# Side-chain swaps in a minibinder against a bacterial nucleotidyl transferase domain protein

The target was a bacterial polymerase nucleotidyl transferase domain-containing protein.

Target sequence: MKKNKILMMIKNSVKSIDPSAIVILFGSYARGDNKKESDIDLLILLNKDSVSRNDEKQIKYPLYEIEFEIGKIISPIVLTLKDWTSKHKITPFYENVTQEGIIL

Starting minibinder: EPVVTSEEMQELFLEIFRNVDKDNDEGLDLIHETYQIVFKIFQKLEKEGKGYMSLAVLMAHLKALKEKVDEKVRKIIDEVFEELLGEKQ

Folding the sequences together gives this model.
């Protein structure tokens, strides 16, 4: 299955649950140096004040089904946009995602 | 002696996951966790030139999962396993 089709499936899955969510690909898939066994690393930013357990599962569980279907590992991180641009802004992780991340 | 392919394992976990109540977060999380363990074993076997896993190894991981989940999930695991892989026994 082609990389672009997989990324479209991921985007459509997340957007169908929360159209306002920002889905950012990062790591080796974003850089283009991914190997066959590489995880698909996702940062998912919700336009909410906090991420509840229910918010997290509504986003992650459909992605787990895609994971089973495509035979790859999908590694989603779910945060609020508010926390991302405040609490996380000073971290090396924020810098890496800002430099190499691709908004889907 | 019987073996399982990566595709058979993927189908097994997808069907188990889809049959579990969406409100059973603990069960769904444990199923996904077990899948990732088994999947990484498959990746290692593929690097060794093998496209298959021993059925006994898969069953050992399913047994460990069944010890952690509730009775309803155990029943689903057993029913889906019998449907998809029962012929291998």
């Amino acid at each position: 299955m082609k990389k672009n089709k997989i990324l479209m499936m991921i985007k459509n899955s997340v957007k169908s649950i929360d159209p306002s969510a920002i889905v950012i690909l990062f790591g080796s898939y974003a850089r283009g140096d991914n190997k066959k066994e590489s995880d698909i690393d996702l940062l998912i930013l919700l336009n909410k004040d906090s991420v509840s357990r229910n918010d997290e599962k509504q986003i992650k569980y459909p992605l787990y089904e895609i994971e089973f279907e495509i035979g790859k590992i999908i590694s989603p991180i779910v945060l609020t946009l508010k926390d991302w641009t405040s609490k996380h802004k000073i971290t090396p992780f924020y810098e890496n995602v800002t430099q190499e991340g691709i908004i889907l | 002696e019987p073996v399982v392919t990566s595709e058979e394992m993927q189908e097994l976990f997808l069907e188990i996951f889809r049959n579990v109540d969406k409100d059973n977060d603990e069960g769904l999380d444990l199923i996904h966790e077990t899948y990732q363990i088994v999947f990484k074993i498959f990746q290692k076997l593929e690097k060794e030139g093998k496209g298959y896993m021993s059925l006994a190894v898969l069953m050992a991981h399913l047994k460990a999962l069944k010890e952690k989940v509730d009775e309803k999930v155990r029943k689903i695991i057993d029913e889906v396993f019998e449907e998809l892989l029962g012929e291998k026994q």

All structures were predicted, and every binding outcome was inferred from them rather than measured.

## D25->A and L28->F

In the starting design, the first reference, binder D25 on helix 2 formed a salt bridge with target K57, and binder L28 lay against target Y61. Swapping both was computed to be strongly unfavorable. Both new residues touched Y61, but the salt bridge was gone, as was a hydrogen bond from binder Q36 to target E67. Lost charge pairing, a bulkier side chain beside Y61, or both may have been responsible.

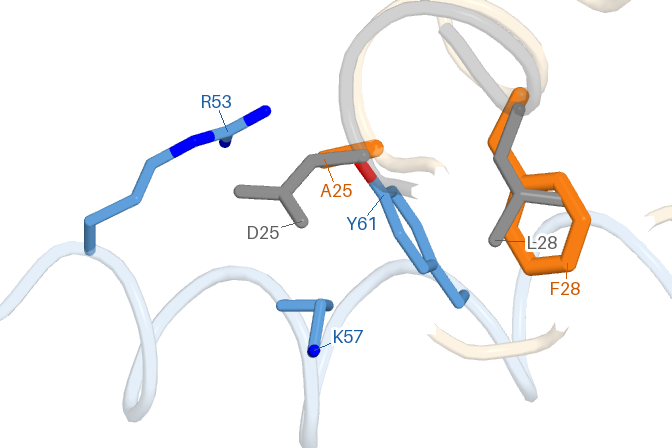
D25->A and L28->F near target R53, K57 and Y61, with old side chains gray, new ones orange and target residues blue. These views use one predicted model apiece and draw its polar contacts as dashes; a bond that most other predictions lack is treated as absent in the text.

## Q10->D and D29->A

Binder Q10, on helix 1, hydrogen-bonded to the backbone of target F68, while binder D29, on helix 2, engaged target R53 and Y61. This candidate was computed to be very unfavorable. Both shorter side chains only grazed the target. Aspartate cannot donate a hydrogen bond as glutamine does, a plausible cost, although the swaps were not separated.

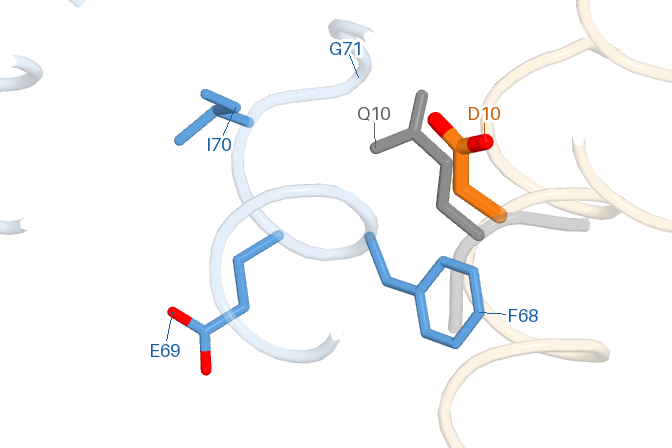
Q10->D beside target F68, E69, I70 and G71.

## L14->M and Q36->N

On helix 1, binder L14 rested against target E65, F68 and E69; on helix 2, binder Q36 reached target E67 and I73. The pair of swaps was computed to be unfavorable. Methionine retained only F68, and binder R18 lost its salt bridge to target E69. Asparagine, one carbon shorter than glutamine, seemed unable to reach E67 for a hydrogen bond.

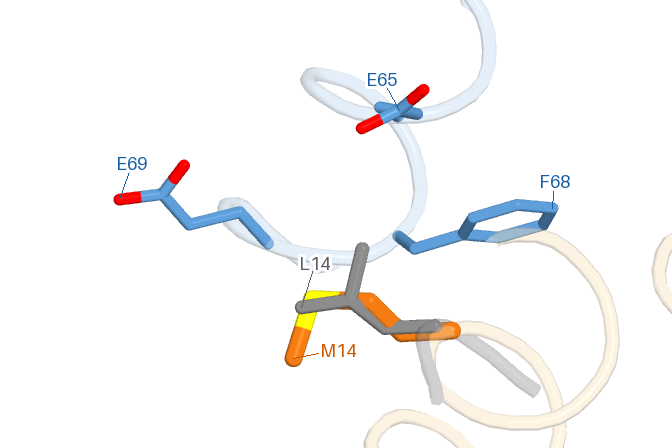
L14->M beside target E65, F68 and E69.

## H32->R and Q43->R

Along helix 2, binder H32 contacted target Y64 and F68 and hydrogen-bonded to E67, while binder Q43 skimmed target E37. Two arginines here were computed to be favorable, and the candidate became the reference.

Binder R32 kept the aromatic contacts, formed a salt bridge with target E67 and reached the backbone of target I74. Binder R43 settled against target E37, despite the positive charge of target K36 nearby. Binder Q10 and Y35 gained hydrogen bonds to the target backbone, though binder Q36 lost its bond to E67. Long, positive side chains probably suited these acidic sites, but neither swap could be credited alone.

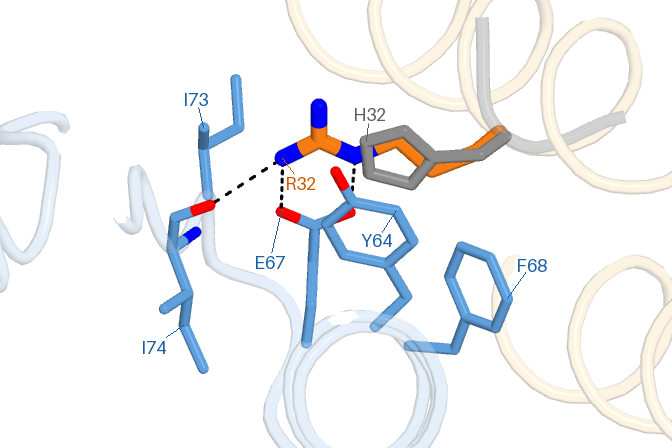
H32->R among target Y64, E67, F68, I73 and I74.

## F17->Y and F39->G

Binder F17, on helix 1, nestled among target Y61, Y64, E65 and F68, and binder F39, on helix 2, covered the target's G71–I73 loop. Their replacement was computed to be markedly unfavorable. Tyrosine kept only E65 and F68, and glycine made no lasting contact. The added hydroxyl may have fitted poorly, while glycine removed the loop packing and tends to weaken helices.

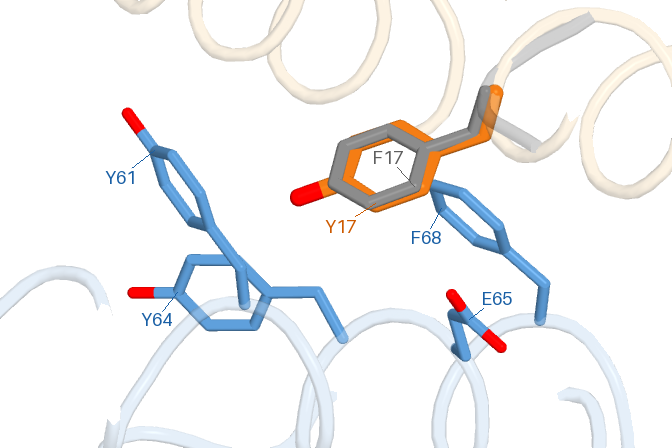
F17->Y among target Y61, Y64, E65 and F68.

## F13->Q and F17->Y

Binder F13 brushed target F68, one helical turn from binder F17 and its cluster of target aromatics. The swaps were computed to be strongly unfavorable. The binder could not be placed reliably, so new contacts were unknown. Making both positions more polar may have disrupted the nonpolar face of helix 1.

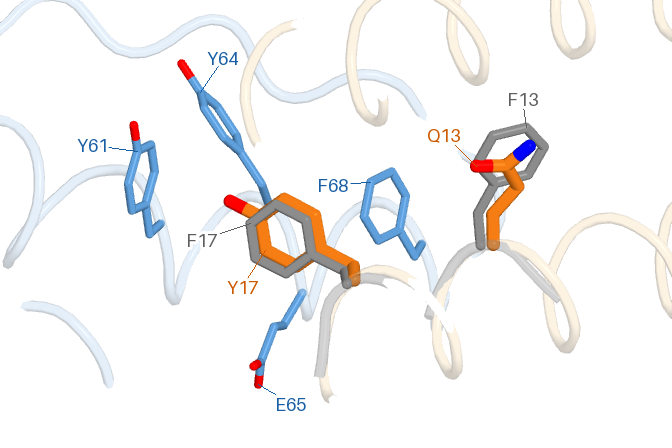
F17->Y and F13->Q with target Y61, Y64, E65 and F68.

## F17->M and F39->Q

This candidate replaced the binder rings facing the target's aromatic cluster and G71–I73 loop. It was computed to be highly unfavorable. Methionine held target Y64, E65 and F68 but not Y61, and glutamine traded loop packing for a hydrogen bond to the G71 backbone. New contacts from binder R43 apparently did not offset the lost nonpolar packing.

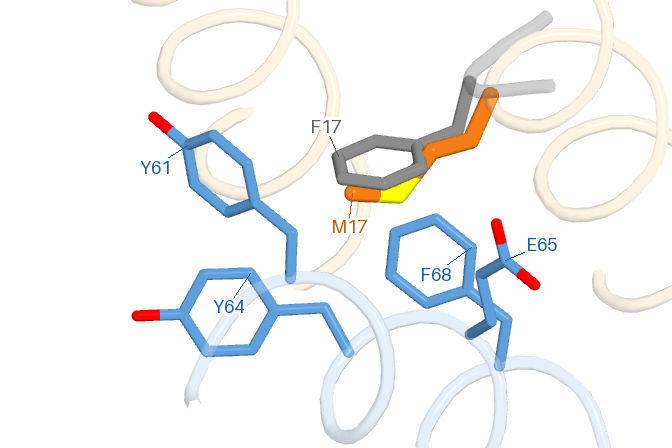
F17->M among target Y61, Y64, E65 and F68.

## K22->M and D29->V

Binder K22, in a loop, scarcely reached target Y61, whereas binder D29 leaned on that ring and hydrogen-bonded to it. The effect of swapping them was computed to be very unfavorable. Methionine lay against Y61 and bonded through its backbone to target K57, while valine lost touch with the target. Valine's poor fit to helices may have contributed; the contacts alone did not establish a cause.

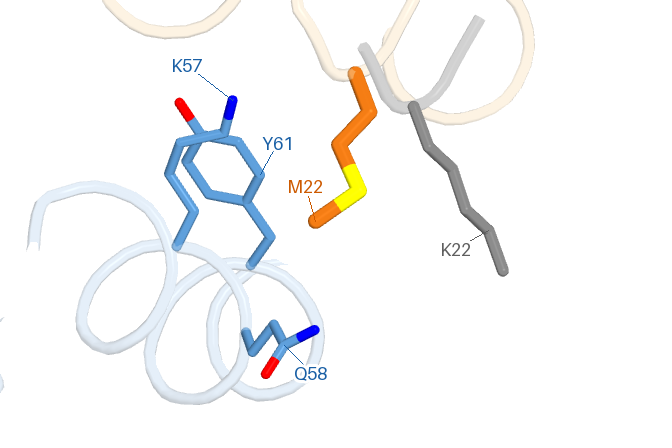
K22->M near target K57, Q58 and Y61.

## F13->W and R43->H

Binder F13 had only marginal contact with target F68, and binder R43 lay on target E37, close to K36. The swaps were computed to be neutral and were not kept. Tryptophan made fuller contact with F68, and histidine hydrogen-bonded to E37 without the like-charge pairing. These apparent gains brought no net benefit, suggesting some latitude at both positions.

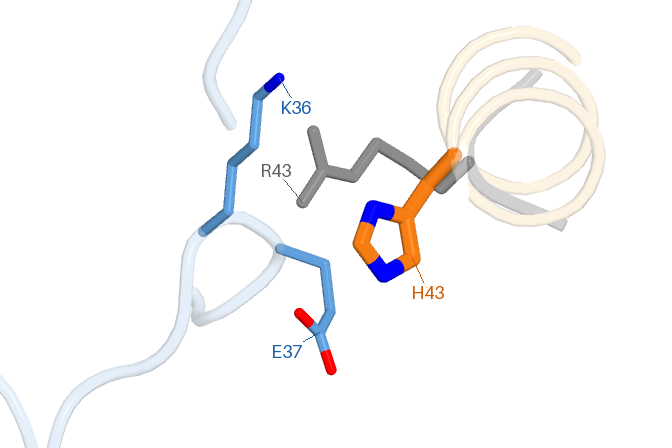
R43->H beside target K36 and E37.

## L28->F and K40->F

On helix 2, binder L28 contacted target Y61, and binder K40 grazed target I73. Phenylalanine at both sites was computed to be strongly unfavorable. Binder F28 still met Y61, but binder D29 no longer rested against it, and binder F40 found no stable partner. The larger ring at 28 may have crowded its surroundings, consistent with the first candidate.

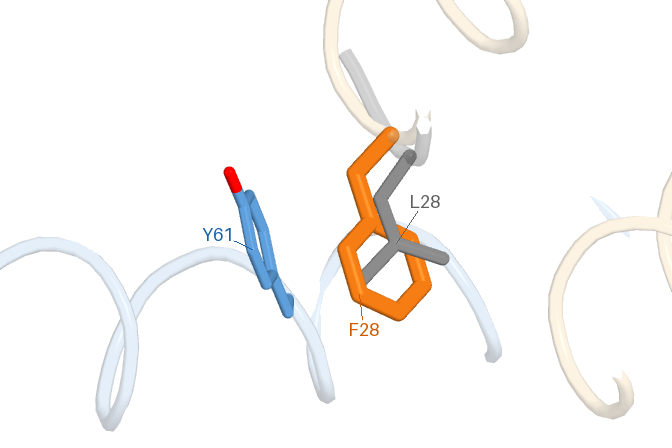
L28->F beside target Y61.

## D29->E and R43->K

Binder D29 touched target Y61, and binder R43 touched target E37. These charge-preserving swaps were computed to be unfavorable. Glutamate kept the Y61 hydrogen bond and paired with target R53, and lysine stayed on E37. However, position 29 stopped packing against Y61, and binder D25 lost its backbone bond to it, so the longer acid may have disturbed the local fit.

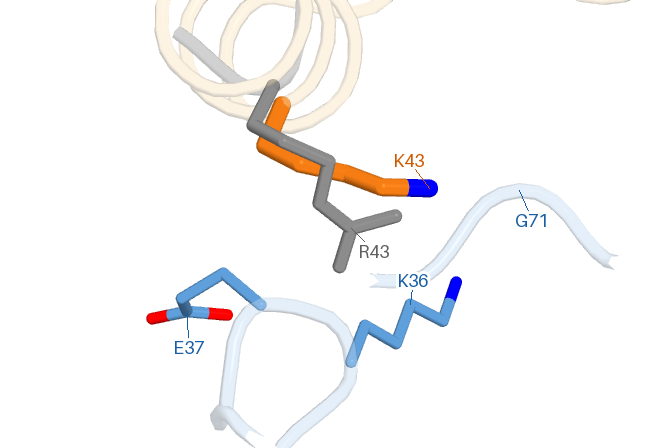
R43->K near target K36, E37 and G71.

## R32->L and F39->E

Binder R32 engaged target Y64, E67, F68 and I74, while binder F39 covered the adjacent target loop. Replacing them was computed to be highly unfavorable. No dependable binding arrangement emerged. Leucine could not supply arginine's polar bonds, and glutamate put a charge where a ring had packed; either may have mattered.

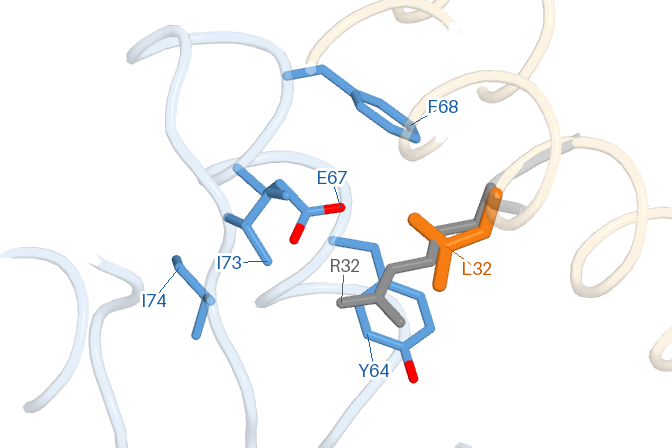
R32->L, overlaid on the reference pose, with target Y64, E67, F68, I73 and I74.

## Y35->F and F39->L

Binder Y35, on helix 2, lay against target E67 and F68 and hydrogen-bonded to the target backbone at E67 and K72. One turn along, binder F39 spanned target G71, K72 and I73. The swaps were computed to be favorable, and both were carried into the new reference.

Binder F35 kept the packing without the hydrogen bonds, and binder L39 touched only G71. Meanwhile, binder Q36 regained its bond to target E67, and binder R43 bonded to the backbone of target E37 and no longer sat close to target K36. Slightly smaller, nonpolar side chains may have let their neighbors settle better.

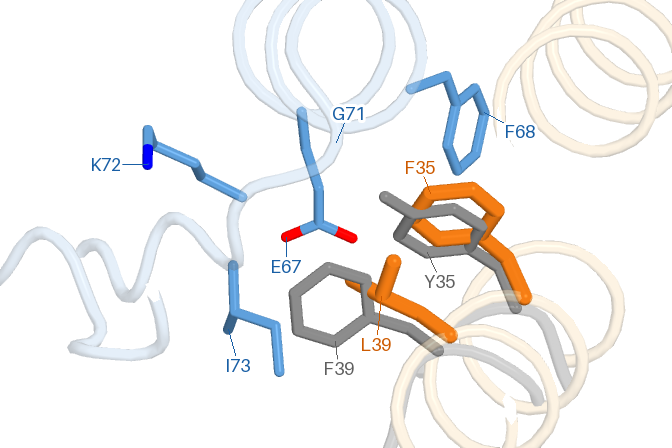
Y35->F and F39->L with target E67, F68, G71, K72 and I73.

## K40->I and E46->R

Binder K40 lightly touched target I73, and binder E46, farther along helix 2, formed a salt bridge with target K36. The candidate was computed to be markedly unfavorable. Its position on the target was uncertain. Reversing the charge opposite K36 plausibly turned attraction into repulsion, though isoleucine may also have contributed.

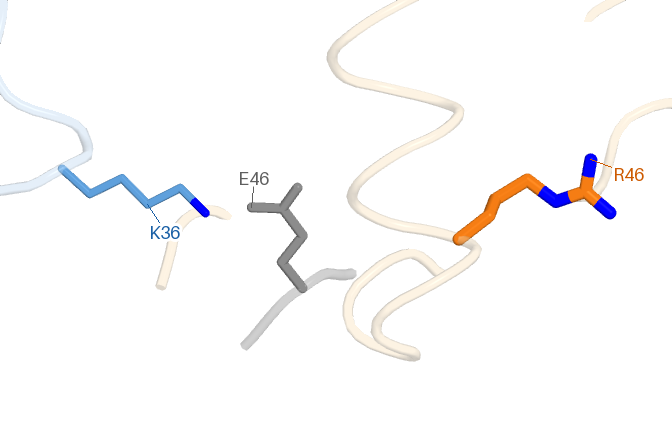
E46->R, overlaid on the reference pose, near target K36.

## Q10->R and R32->H

Binder Q10 hydrogen-bonded to the target backbone at F68 and E69, and binder R32 bonded to target E67 and I74. The net effect of the swaps was computed to be neutral, leaving the reference unchanged. Binder R10 kept the E69 bond and lay on target F68 and G71, while binder H32 retained aromatic packing and a hydrogen bond to E67. Added contacts with target K72 and I73 may have balanced the salt bridges lost here and elsewhere.

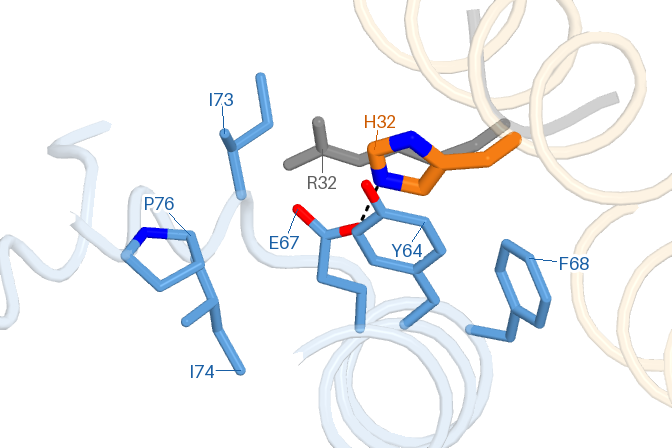
R32->H among target Y64, E67, F68, I73, I74 and P76.

## F35->H and E46->Q

Binder F35 rested on target E67 and F68, and binder E46 paired with target K36. Swapping these was computed to be strongly unfavorable. Histidine kept only F68, glutamine made no persistent contact, and binder Q10 lost part of its hold. A more polar ring and a missing salt bridge were both plausible causes.

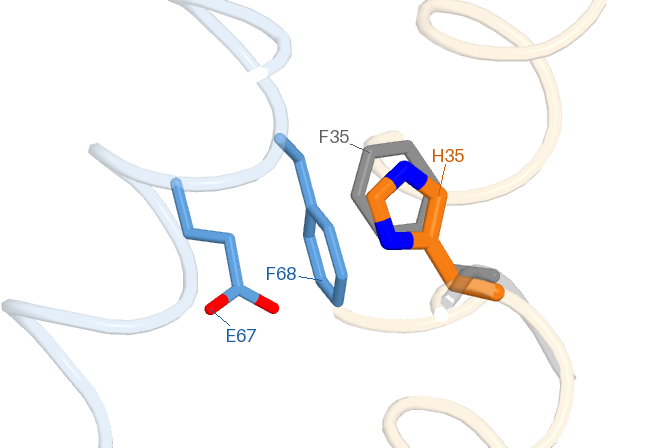
F35->H beside target E67 and F68.

## D29->I and R43->M

In the reference, binder D29 bonded to target R53 and Y61, and binder R43 to the backbone of target E37. Two nonpolar replacements were computed to be neutral and were not retained. Isoleucine merely brushed target Y61 and Y64, and methionine stayed against E37. A new salt bridge from binder K47 to target E37 may have compensated. The polar bonds of D29 thus appeared dispensable here, so their loss alone was a doubtful explanation for earlier setbacks.

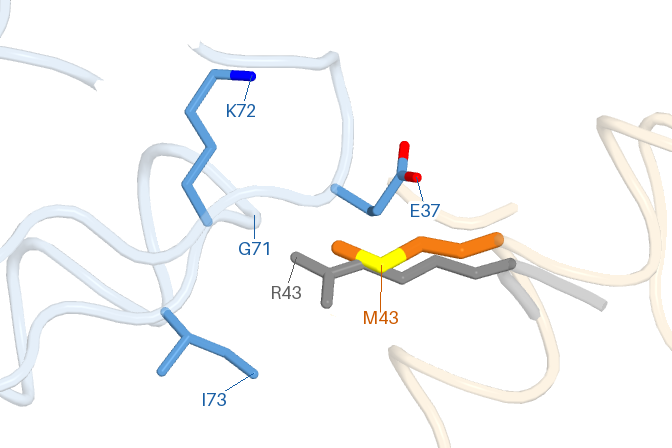
R43->M near target E37, G71, K72 and I73.

## L28->Y and L39->R

Binder L28 and L39 contacted target Y61 and G71, respectively. This pair of swaps was computed to be very unfavorable. Tyrosine still touched Y61, but binder D25 and D29 each lost an interaction with it. Arginine hydrogen-bonded to the G71 backbone, while binder Q36 lost its bond to target E67. Larger, more polar side chains may have displaced their neighbors.

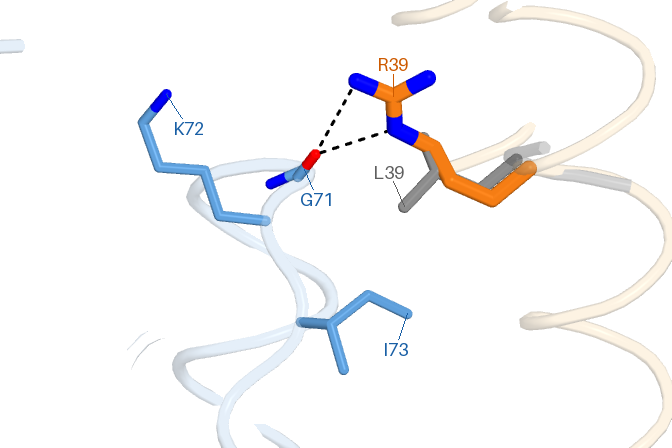
L39->R beside target G71, K72 and I73.

## The design with H32->R, Y35->F, F39->L and Q43->R

The best design overall carried these four swaps. It was computed to be far more favorable than the start, and its interface was predicted with confidence.

Final sequence: EPVVTSEEMQELFLEIFRNVDKDNDEGLDLIRETFQIVLKIFRKLEKEGKGYMSLAVLMAHLKALKEKVDEKVRKIIDEVFEELLGEKQ

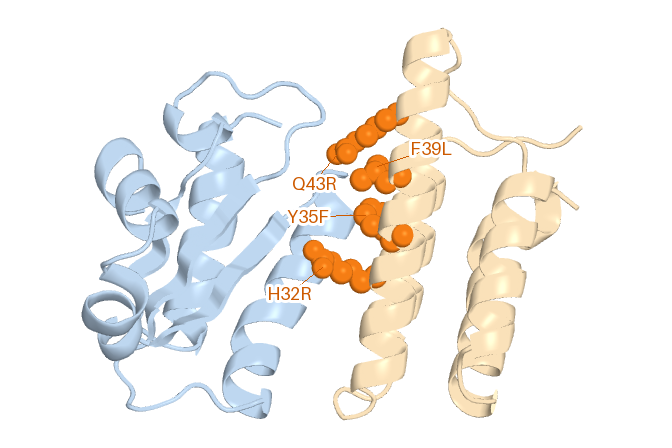
The final complex, with the target pale blue, the binder pale orange and side chains that differ from the start as orange spheres.

## What the predictions favored

The modelled interface centered on the target helix bearing Y61, Y64 and F68. The predictions favored covering it with nonpolar binder side chains: phenylalanine at 17 and 35 and leucine at 14 and 28, with another leucine at 39 against target G71.

Around this core, the favored design matched the target's charges: binder R18 met target E65 and E69, binder R32 met target E67, binder D23 and D25 met target K57, and binder E46 met target K36. Binder positions 10 and 36 suited hydrogen-bond donors long enough to reach the target backbone and E67, respectively. Position 43 accepted arginine, histidine or methionine, and histidine at 32 and isoleucine at 29 were each tolerated in one pairing.

Because all swaps came in pairs, individual liabilities remained inferences. The predictions argued against replacing binder F17, placing aromatic rings at 28, putting glycine or polar residues at 39, shortening Q10 or Q36, making K40 nonpolar, and removing the acids at 25 or 46.